Client: A tryptophan sits on the face of my target's sheet, under the binder. The target is a limonene-1,2-epoxide hydrolase domain-containing protein from Actinomycetes.

Its sequence is: MSHITIVENFFKRWSVSYDELTASFTDTFTAETPWLAAPVVPETHGPAEAIALLEQFRAGYNLATIQVHIKRIGQTGDVVWTERVDDVKDADGNLVVSIPVAGVLTLNDDGKITSYRDYCDLQELQAKAAA

My starting minibinder is: RRGRFSRLFRSPEYRALNPILDIFDELADGQVGDEAEARRAYSRVIARAVRALLARGINPSDDLDPETEREIRRVIEEVLEEAR

Folding the sequences together gives this model.
């Protein structure tokens, strides 16, 4: 199974459960989302840290699901780049925000994800919200 | 001599970003104040650059030809001017 297909399947599961998502990660998995508000959320180490941070975020905003729409995807070696729109929804199914994301994932030879980085133009996102 | 971004982004994962990081380090040296501000500017650059490259069928991890590199430089300059 190609790295592109693995990443596509990973994002389909993103809206299902975090337990299924962490099965995709290595034990040494790292993640970073440097576009979040100040102070910058630090790099997380291991799947448990990454999920704990996401759980804090979801609980703080009463978010139920994130539906990922991949617009473009590319690969060089073990690195996969995506252009996405992530639709964040609350428990009632209402769209809270659509986040345009550029993301990079690195996979190992077993098809497990070793790293995950998301990048967002906050200026673009804030301009859309102010309208 | 390296900018503040070089120390922040020295993991194997950031090798995939190397062409963009090298250009950003060159242009941003001395212009971005603290680490939080640097990370936000960096994220904005990467988001815009990746979108532009993927739309052209270019993977951001590939070697950039000189015309594509000039385009990325312009994107970085725009972000730095906006953050000023």
């Amino acid at each position: 199974m190609s790295h592109i297909t693995i990443v596509e399947n990973f994002f389909k599961r993103w809206s299902v459960s975090y337990d299924e998502l962490t099965a995709s990660f290595t034990d040494t998995f790292t993640a970073e989302t440097p576009w979040l508000a100040a102070p910058v959320v630090p790099e997380t180490h291991g799947p448990a840290e990454a999920i704990a941070l996401l759980e804090q975020f979801r609980a703080g905003y009463n978010l139920a699901t994130i539906q990922v729409h991949i617009k473009r995807i590319g690969q060089t070696g073990d690195v996969v780049w995506t252009e996405r729109v992530d639709d964040v929804k609350d428990a009632d199914g209402n769209l809270v925000v659509s986040i345009p994301v550029a993301g990079v994932l690195t996979l190992n030879d077993d098809g497990k994800i070793t790293s995950y980085r998301d990048y967002c133009d906050l200026q673009e996102l804030q301009a859309k919200a102010a309208a | 001599r390296r900018g503040r971004f070089s120390r922040l982004f020295r993991s194997p994962e950031y090798r995939a970003l190397n062409p963009i990081l090298d250009i950003f380090d060159e242009l941003a040296d001395g212009q971005v104040g603290d680490e939080a501000e640097a990370r936000r500017a960096y994220s904005r650059v990467i988001a815009r650059a990746v979108r532009a490259l993927l739309a052209r069928g270019i993977n951001p991890s590939d070697d950039l030809d000189p015309e594509t590199e000039r385009e990325i430089r312009r994107v970085i300059e725009e972000v730095l001017e906006e953050a000023r």

How do they meet?

Consultant: Nothing here comes from an assay; the structures and all effects on binding are computed. That tryptophan is the target's Trp81, touched by binder residues Ile46, Val50 and Pro60. The binder's third helix also lies along target Tyr119 and Cys120, and the loop after it reaches target Thr76. Each round edits the baseline, meaning the best binder so far.

Client: So if I introduce Glu13Pro, does binding go down?

Consultant: Yes, it is predicted to drop. The binder's loop glutamate hydrogen-bonds to target Thr30, whereas proline only grazes target Val79. Elsewhere, binder Asp62 loses its hydrogen bond to target Thr76, and binder Glu82 comes near the similarly charged target Asp121. The starting design remains the baseline.

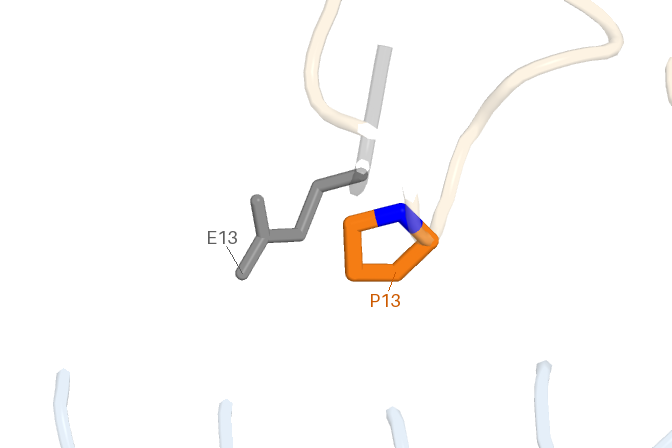
Glu13Pro, with the old side chain gray and the new one orange; target residues, blue in the close-ups, are too distant to appear here. Dashes in these pictures mark polar contacts in a single prediction; the description keeps to bonds found in a majority of the models.

Client: Could you estimate whether Glu13Pro with Ala36Met strengthens, weakens or preserves binding?

Consultant: Strengthens, by this estimate. Proline again gives up the bond to target Thr30, but binder Leu17 now rests against target Tyr119. The added methionine is what separates this round from the previous one, yet it has no lasting target contact from its place in the third helix, where alanine brushed target Val40. Its own contacts don't explain the gain. Both edits enter the baseline.

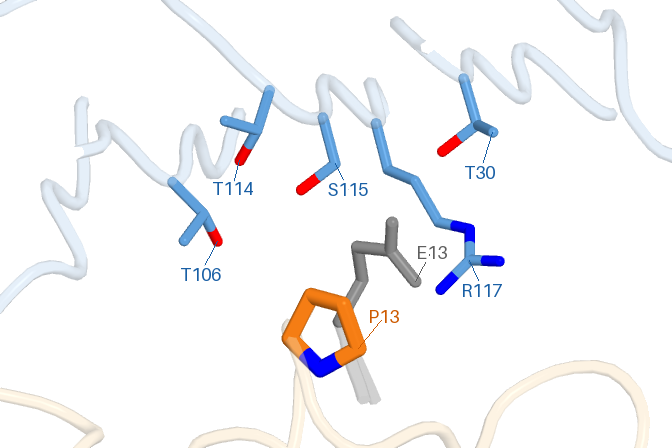
Glu13Pro, with target Thr30, Thr106, Ser115 and Arg117.

Client: Tell me if Tyr14Asn with Pro60Val compromises binding.

Consultant: No, predicted binding is about the same. In the binder's early loop, Tyr14 lies against target Val104 and Arg117 and bonds to the backbone of target Tyr116. Asparagine instead touches target Val79 and Val104 and bonds to Thr106. Binder Val60 keeps proline's contact with target Trp81 and adds a backbone bond to target Thr76, but its loop neighbours lose hydrogen bonds. The trades may cancel, and neither edit is kept.

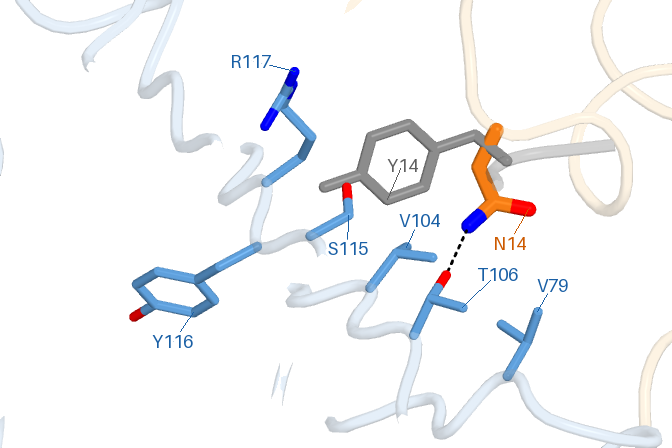
Tyr14Asn, with target Val79, Val104, Thr106, Tyr116 and Arg117.

Client: If I introduce Asn59Phe, does binding go down?

Consultant: No, it goes up in the prediction. This loop asparagine hydrogen-bonds to target Thr76 and the backbone of target Gln75. Phenylalanine lays its ring over target Gly74 and Thr76 instead. Glycine has no side chain, so it plausibly leaves a flat patch where covering surface is worth more than exposed hydrogen bonds. Phe59 joins the baseline.

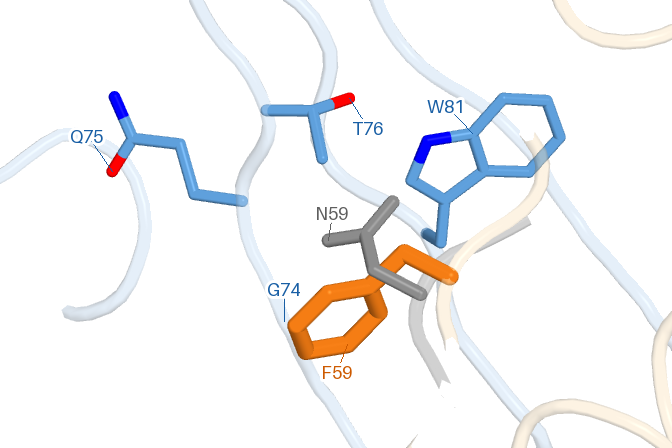
Asn59Phe, with target Gly74, Gln75, Thr76 and Trp81.

Client: What is your best estimate for Ala55Asp with Phe59His: stronger, weaker or preserved?

Consultant: Far weaker, by this estimate. Binder Asp55 forms a salt bridge with target Arg72, which alanine hardly reached. But histidine leaves the target's Gly74 and Thr76 patch for Trp81, the binder shifts, and its Tyr14 loses a hydrogen bond to target Ser115. The new charge pair apparently cannot compensate, though either edit could be responsible. Both are dropped.

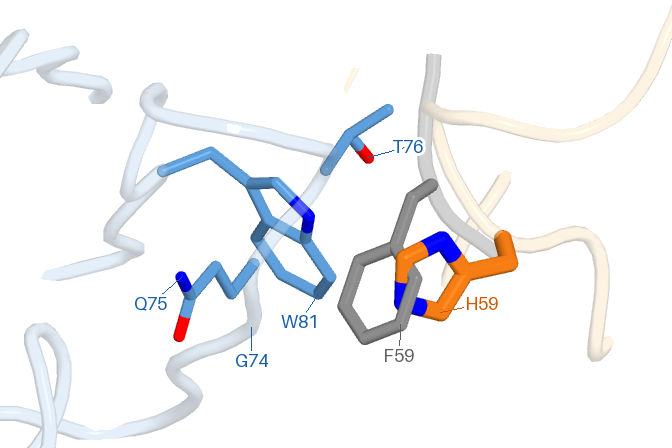
Phe59His, with target Gly74, Gln75, Thr76 and Trp81.

Client: Tell me if Ala47Val with Ala55Ile compromises binding.

Consultant: Yes, modelled binding is compromised. Both sit in the binder's third helix. Valine adds target Ala102 to alanine's contacts with Tyr119 and Cys120, and isoleucine settles against target Arg72. Meanwhile, binder Arg44 and Arg48 lose their packing with target Gln123 and Asp121. Both new side chains branch next to the backbone, which may suit a helix poorly. The baseline stands.

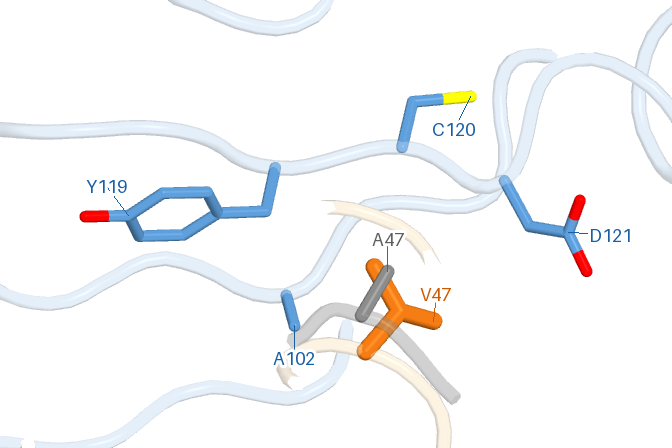
Ala47Val, with target Ala102, Tyr119, Cys120 and Asp121.

Client: So if I introduce Leu17Ser and Ser43Glu, does binding go down?

Consultant: Yes, the predicted drop is large. Leu17, in the binder's second helix, covers target Trp81 and Tyr119, while serine holds neither. In the third helix, Ser43 touches target Trp35 and bonds to the backbone of target Cys120; glutamate swaps these for a salt bridge with target Arg117. The binder changes position, perhaps because both a hydrophobic and a polar anchor are gone. Neither edit stays.

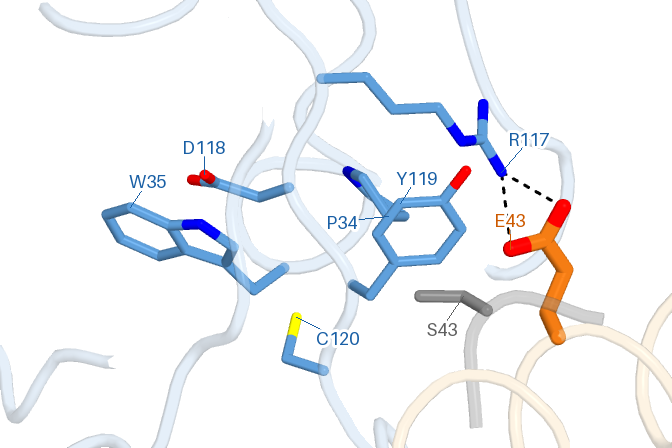
Ser43Glu, with target Trp35, Arg117, Tyr119 and Cys120.

Client: Would you expect Arg40Asn with Ala47Leu to strengthen, weaken or preserve binding?

Consultant: Roughly preserve it, by this estimate. On the binder's third helix, Arg40 only skims the target, while asparagine bonds to the backbone of target Leu122 and Gln123. Leucine reaches target Val101 and Ala102, keeping Cys120 but leaving Tyr119. Lost contacts elsewhere, with target Pro34 and Trp81, may offset these gains. The baseline is unchanged, though binder position 47 seems able to hold more than alanine.

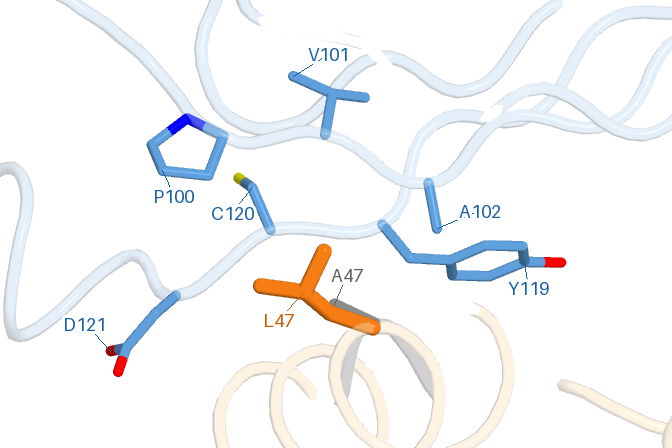
Ala47Leu, with target Val101, Ala102, Tyr119 and Cys120.

Client: Does Leu54Trp with Phe59Leu compromise binding?

Consultant: Yes, severely, according to the prediction. Binder Leu54, in the third helix, fits among target Arg72, Trp81, Thr82 and Glu83. Tryptophan retains the latter three but meets Arg72 through a backbone hydrogen bond. Binder Leu59 touches target Trp81 in place of Gly74 and Thr76, and contacts also disappear farther along the helix. Crowding at one position or lost coverage at the other could explain it. Both are discarded.

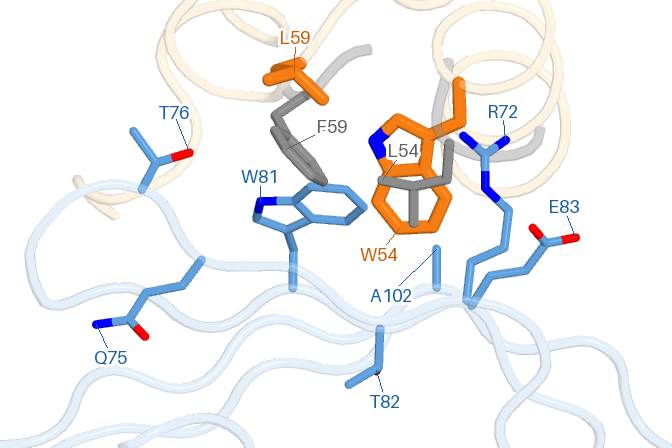
Leu54Trp and Phe59Leu, with target Arg72, Thr76, Trp81, Thr82 and Glu83.

Client: If I introduce Tyr14Phe, does binding go down?

Consultant: No, it is expected to hold steady. The ring still lies against target Val104, Thr106 and Arg117, and packing replaces the hydrogen bond to target Ser115. That suggests the hydroxyl is dispensable. With no clear gain, the baseline keeps tyrosine.

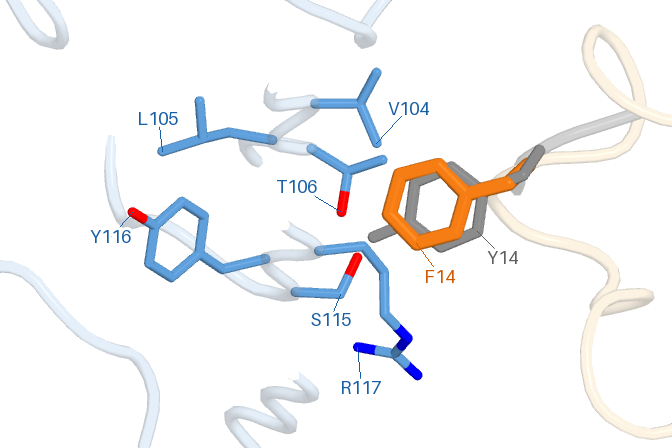
Tyr14Phe, with target Val104, Thr106, Ser115 and Arg117.

Client: Could you estimate whether Leu17Phe strengthens, weakens or preserves binding?

Consultant: Weakens it greatly, by this estimate. Phenylalanine keeps leucine's contacts with target Trp81 and Tyr119 and even adds Val104. However, binder Phe9, Ser43 and Arg48 lose packing against target Pro34, Trp35 and Asp121, respectively. My inference is that the larger ring disturbs how the rest of the binder sits. Leucine stays.

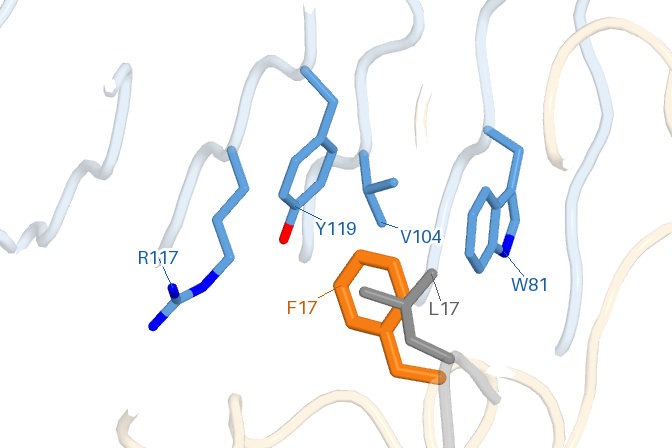
Leu17Phe, with target Trp81, Val104, Arg117 and Tyr119.

Client: Tell me if Ser43Tyr with Phe59Lys compromises binding.

Consultant: Yes, predicted binding is badly compromised. The binder cannot be placed reliably, so I can't describe new contacts. A bulky ring replaces the serine that bonds to target Cys120, and a flexible, charged chain replaces the ring over target Gly74 and Thr76. Either might be disruptive, and neither is carried forward.

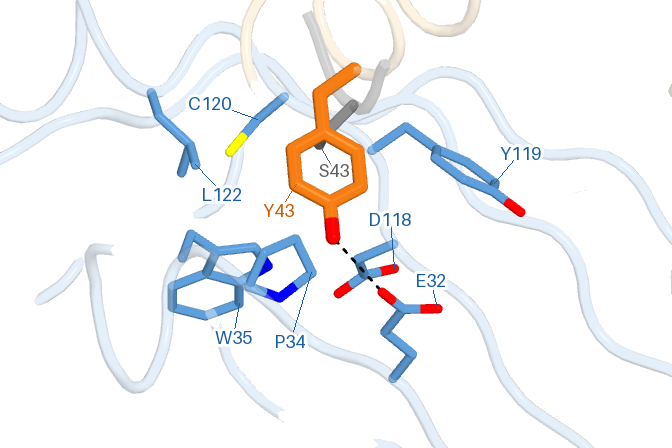
Ser43Tyr, with target Pro34, Trp35, Tyr119 and Cys120.

Client: So if I introduce Ala47Val alone, does binding go down?

Consultant: Yes, computed binding drops. Valine keeps target Tyr119 and gains Ala102 and Asp121, but gives up alanine's contact with Cys120. Binder Arg48 again stops packing against target Asp121. Valine is therefore unfavorable on its own; since leucine was tolerated in a pair, I suspect shape more than size. The edit is set aside.

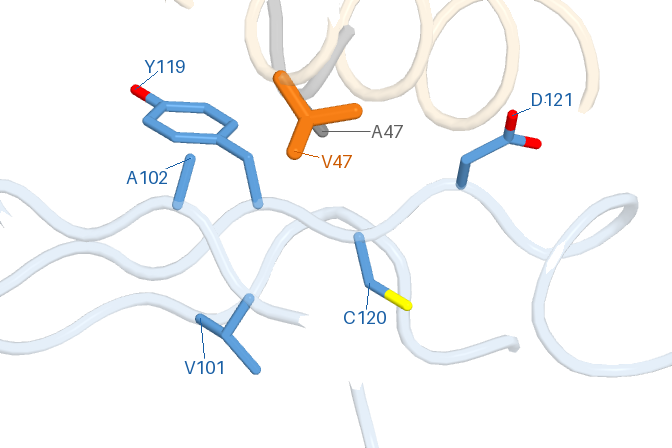
Ala47Val, with target Val101, Ala102, Tyr119, Cys120 and Asp121.

Client: Your best estimate for Leu17Ile: does it strengthen, weaken or preserve binding?

Consultant: Weakens, by this estimate. Isoleucine holds target Trp81 but no longer reaches target Tyr119. It is the same size as leucine, so the position of its branch probably keeps it from spanning both rings. The baseline retains leucine.

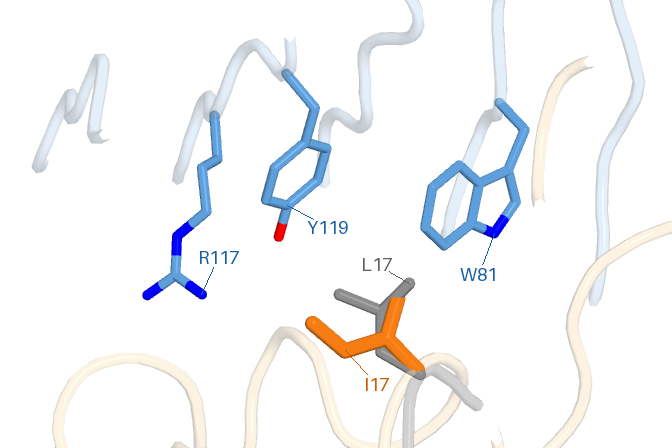
Leu17Ile, with target Trp81, Arg117 and Tyr119.

Client: Tell me if Ala47Asn with Asp62Glu compromises binding.

Consultant: It doesn't; the pair is predicted to strengthen it. Asparagine preserves alanine's packing with target Tyr119 and Cys120 and adds hydrogen bonds to the backbone of target Pro100 and Tyr119. An amide can both donate and accept such bonds, which suits exposed backbone. Binder Ser11 also gains a bond to target Arg117. Binder loop position 62 has no persistent target contact before or after, so asparagine is the likelier cause, though it isn't tested alone. Both edits enter the baseline.

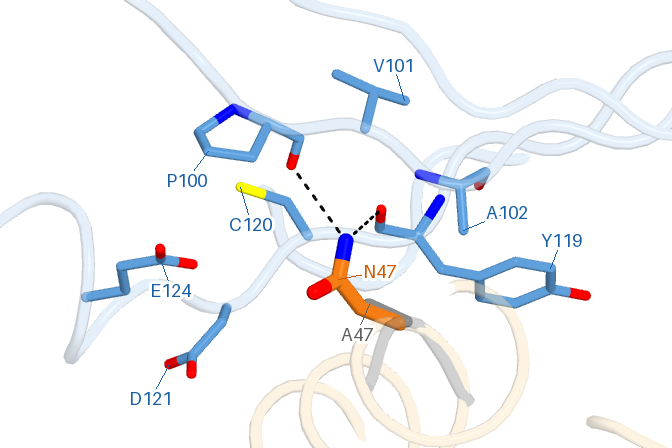
Ala47Asn, with target Pro100, Ala102, Tyr119 and Cys120.

Client: If I introduce Ala16Met and Ile46Phe, does binding go down?

Consultant: Yes, it drops in the prediction. From the second helix, methionine adds target Val79 to alanine's contact with Trp81. From the third, phenylalanine meets target Tyr119, as isoleucine did. Binder Ser11 loses its bond to target Arg117, and binder Phe59 slips from target Thr76 toward Ile73. Extra bulk at either position may unsettle the fit. Neither is kept.

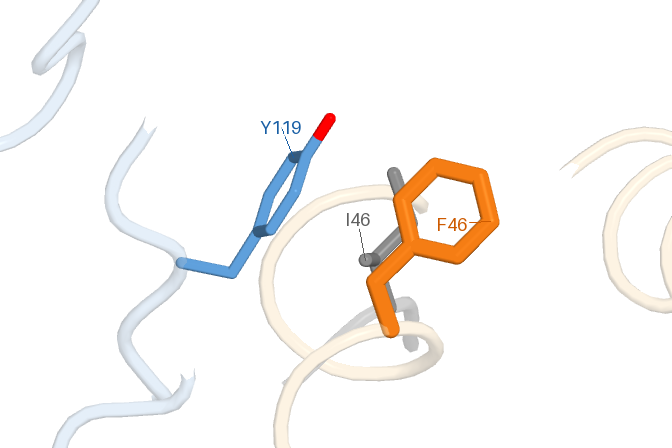
Ile46Phe, with target Tyr119.

Client: Would Ser43Met with Ala83Tyr strengthen, weaken or preserve binding?

Consultant: Weaken it, by this estimate. Methionine touches target Pro34 but sacrifices serine's hydrogen bond to the backbone of target Cys120, and binder Arg40 comes away from target Leu122. In the fourth helix, alanine grazed target Gln123, while tyrosine finds no stable partner. The missing hydrogen bond is a plausible cause, but the two edits aren't separated. The baseline stays.

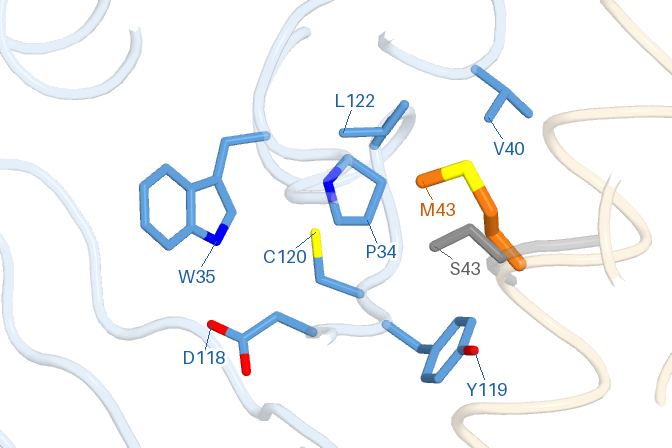
Ser43Met, with target Pro34, Trp35, Cys120 and Leu122.

Client: Which design comes out best overall?

Consultant: The one carrying Glu13Pro, Ala36Met, Ala47Asn, Asn59Phe and Asp62Glu. Its predicted binding is far better than the starting design's, and its interface is modelled with confidence.

Its sequence is: RRGRFSRLFRSPPYRALNPILDIFDELADGQVGDEMEARRAYSRVINRAVRALLARGIFPSEDLDPETEREIRRVIEEVLEEAR

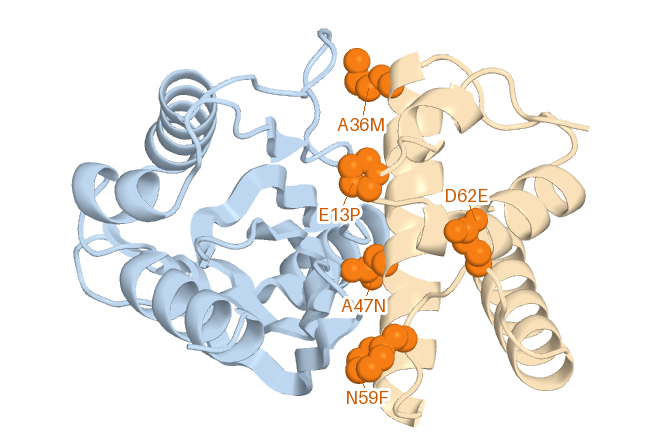
The whole final complex, with the target pale blue, the binder pale orange and the side chains that differ from the start as orange spheres.

Client: What does this target want from a binder?

Consultant: The predictions favor closely fitted hydrophobic cover over target Trp81 and Tyr119, supplied by binder Ala16, Leu17, Ile46, Val50, Leu54 and Pro60. At binder position 17, leucine does better than isoleucine or phenylalanine. At 59, phenylalanine is favored over the patch formed by target Gly74 and Thr76. Binder position 14 is more forgiving, accepting either tyrosine or phenylalanine.

Beside that core, they favor compact polar side chains that bond to the target's backbone: serine at binder position 43 and asparagine at 47, although the evidence for both comes from paired edits. Binder Arg39, Arg44, Arg48 and Arg51 complement target Glu32, Asp121 and Glu124, but no round tests them directly.

They argue against valine at binder position 47 and, less certainly, against larger residues at 43 or added bulk at 16, 46 and 54. Above all, they favor edits that preserve the surrounding fit, because a new local contact often comes with losses elsewhere.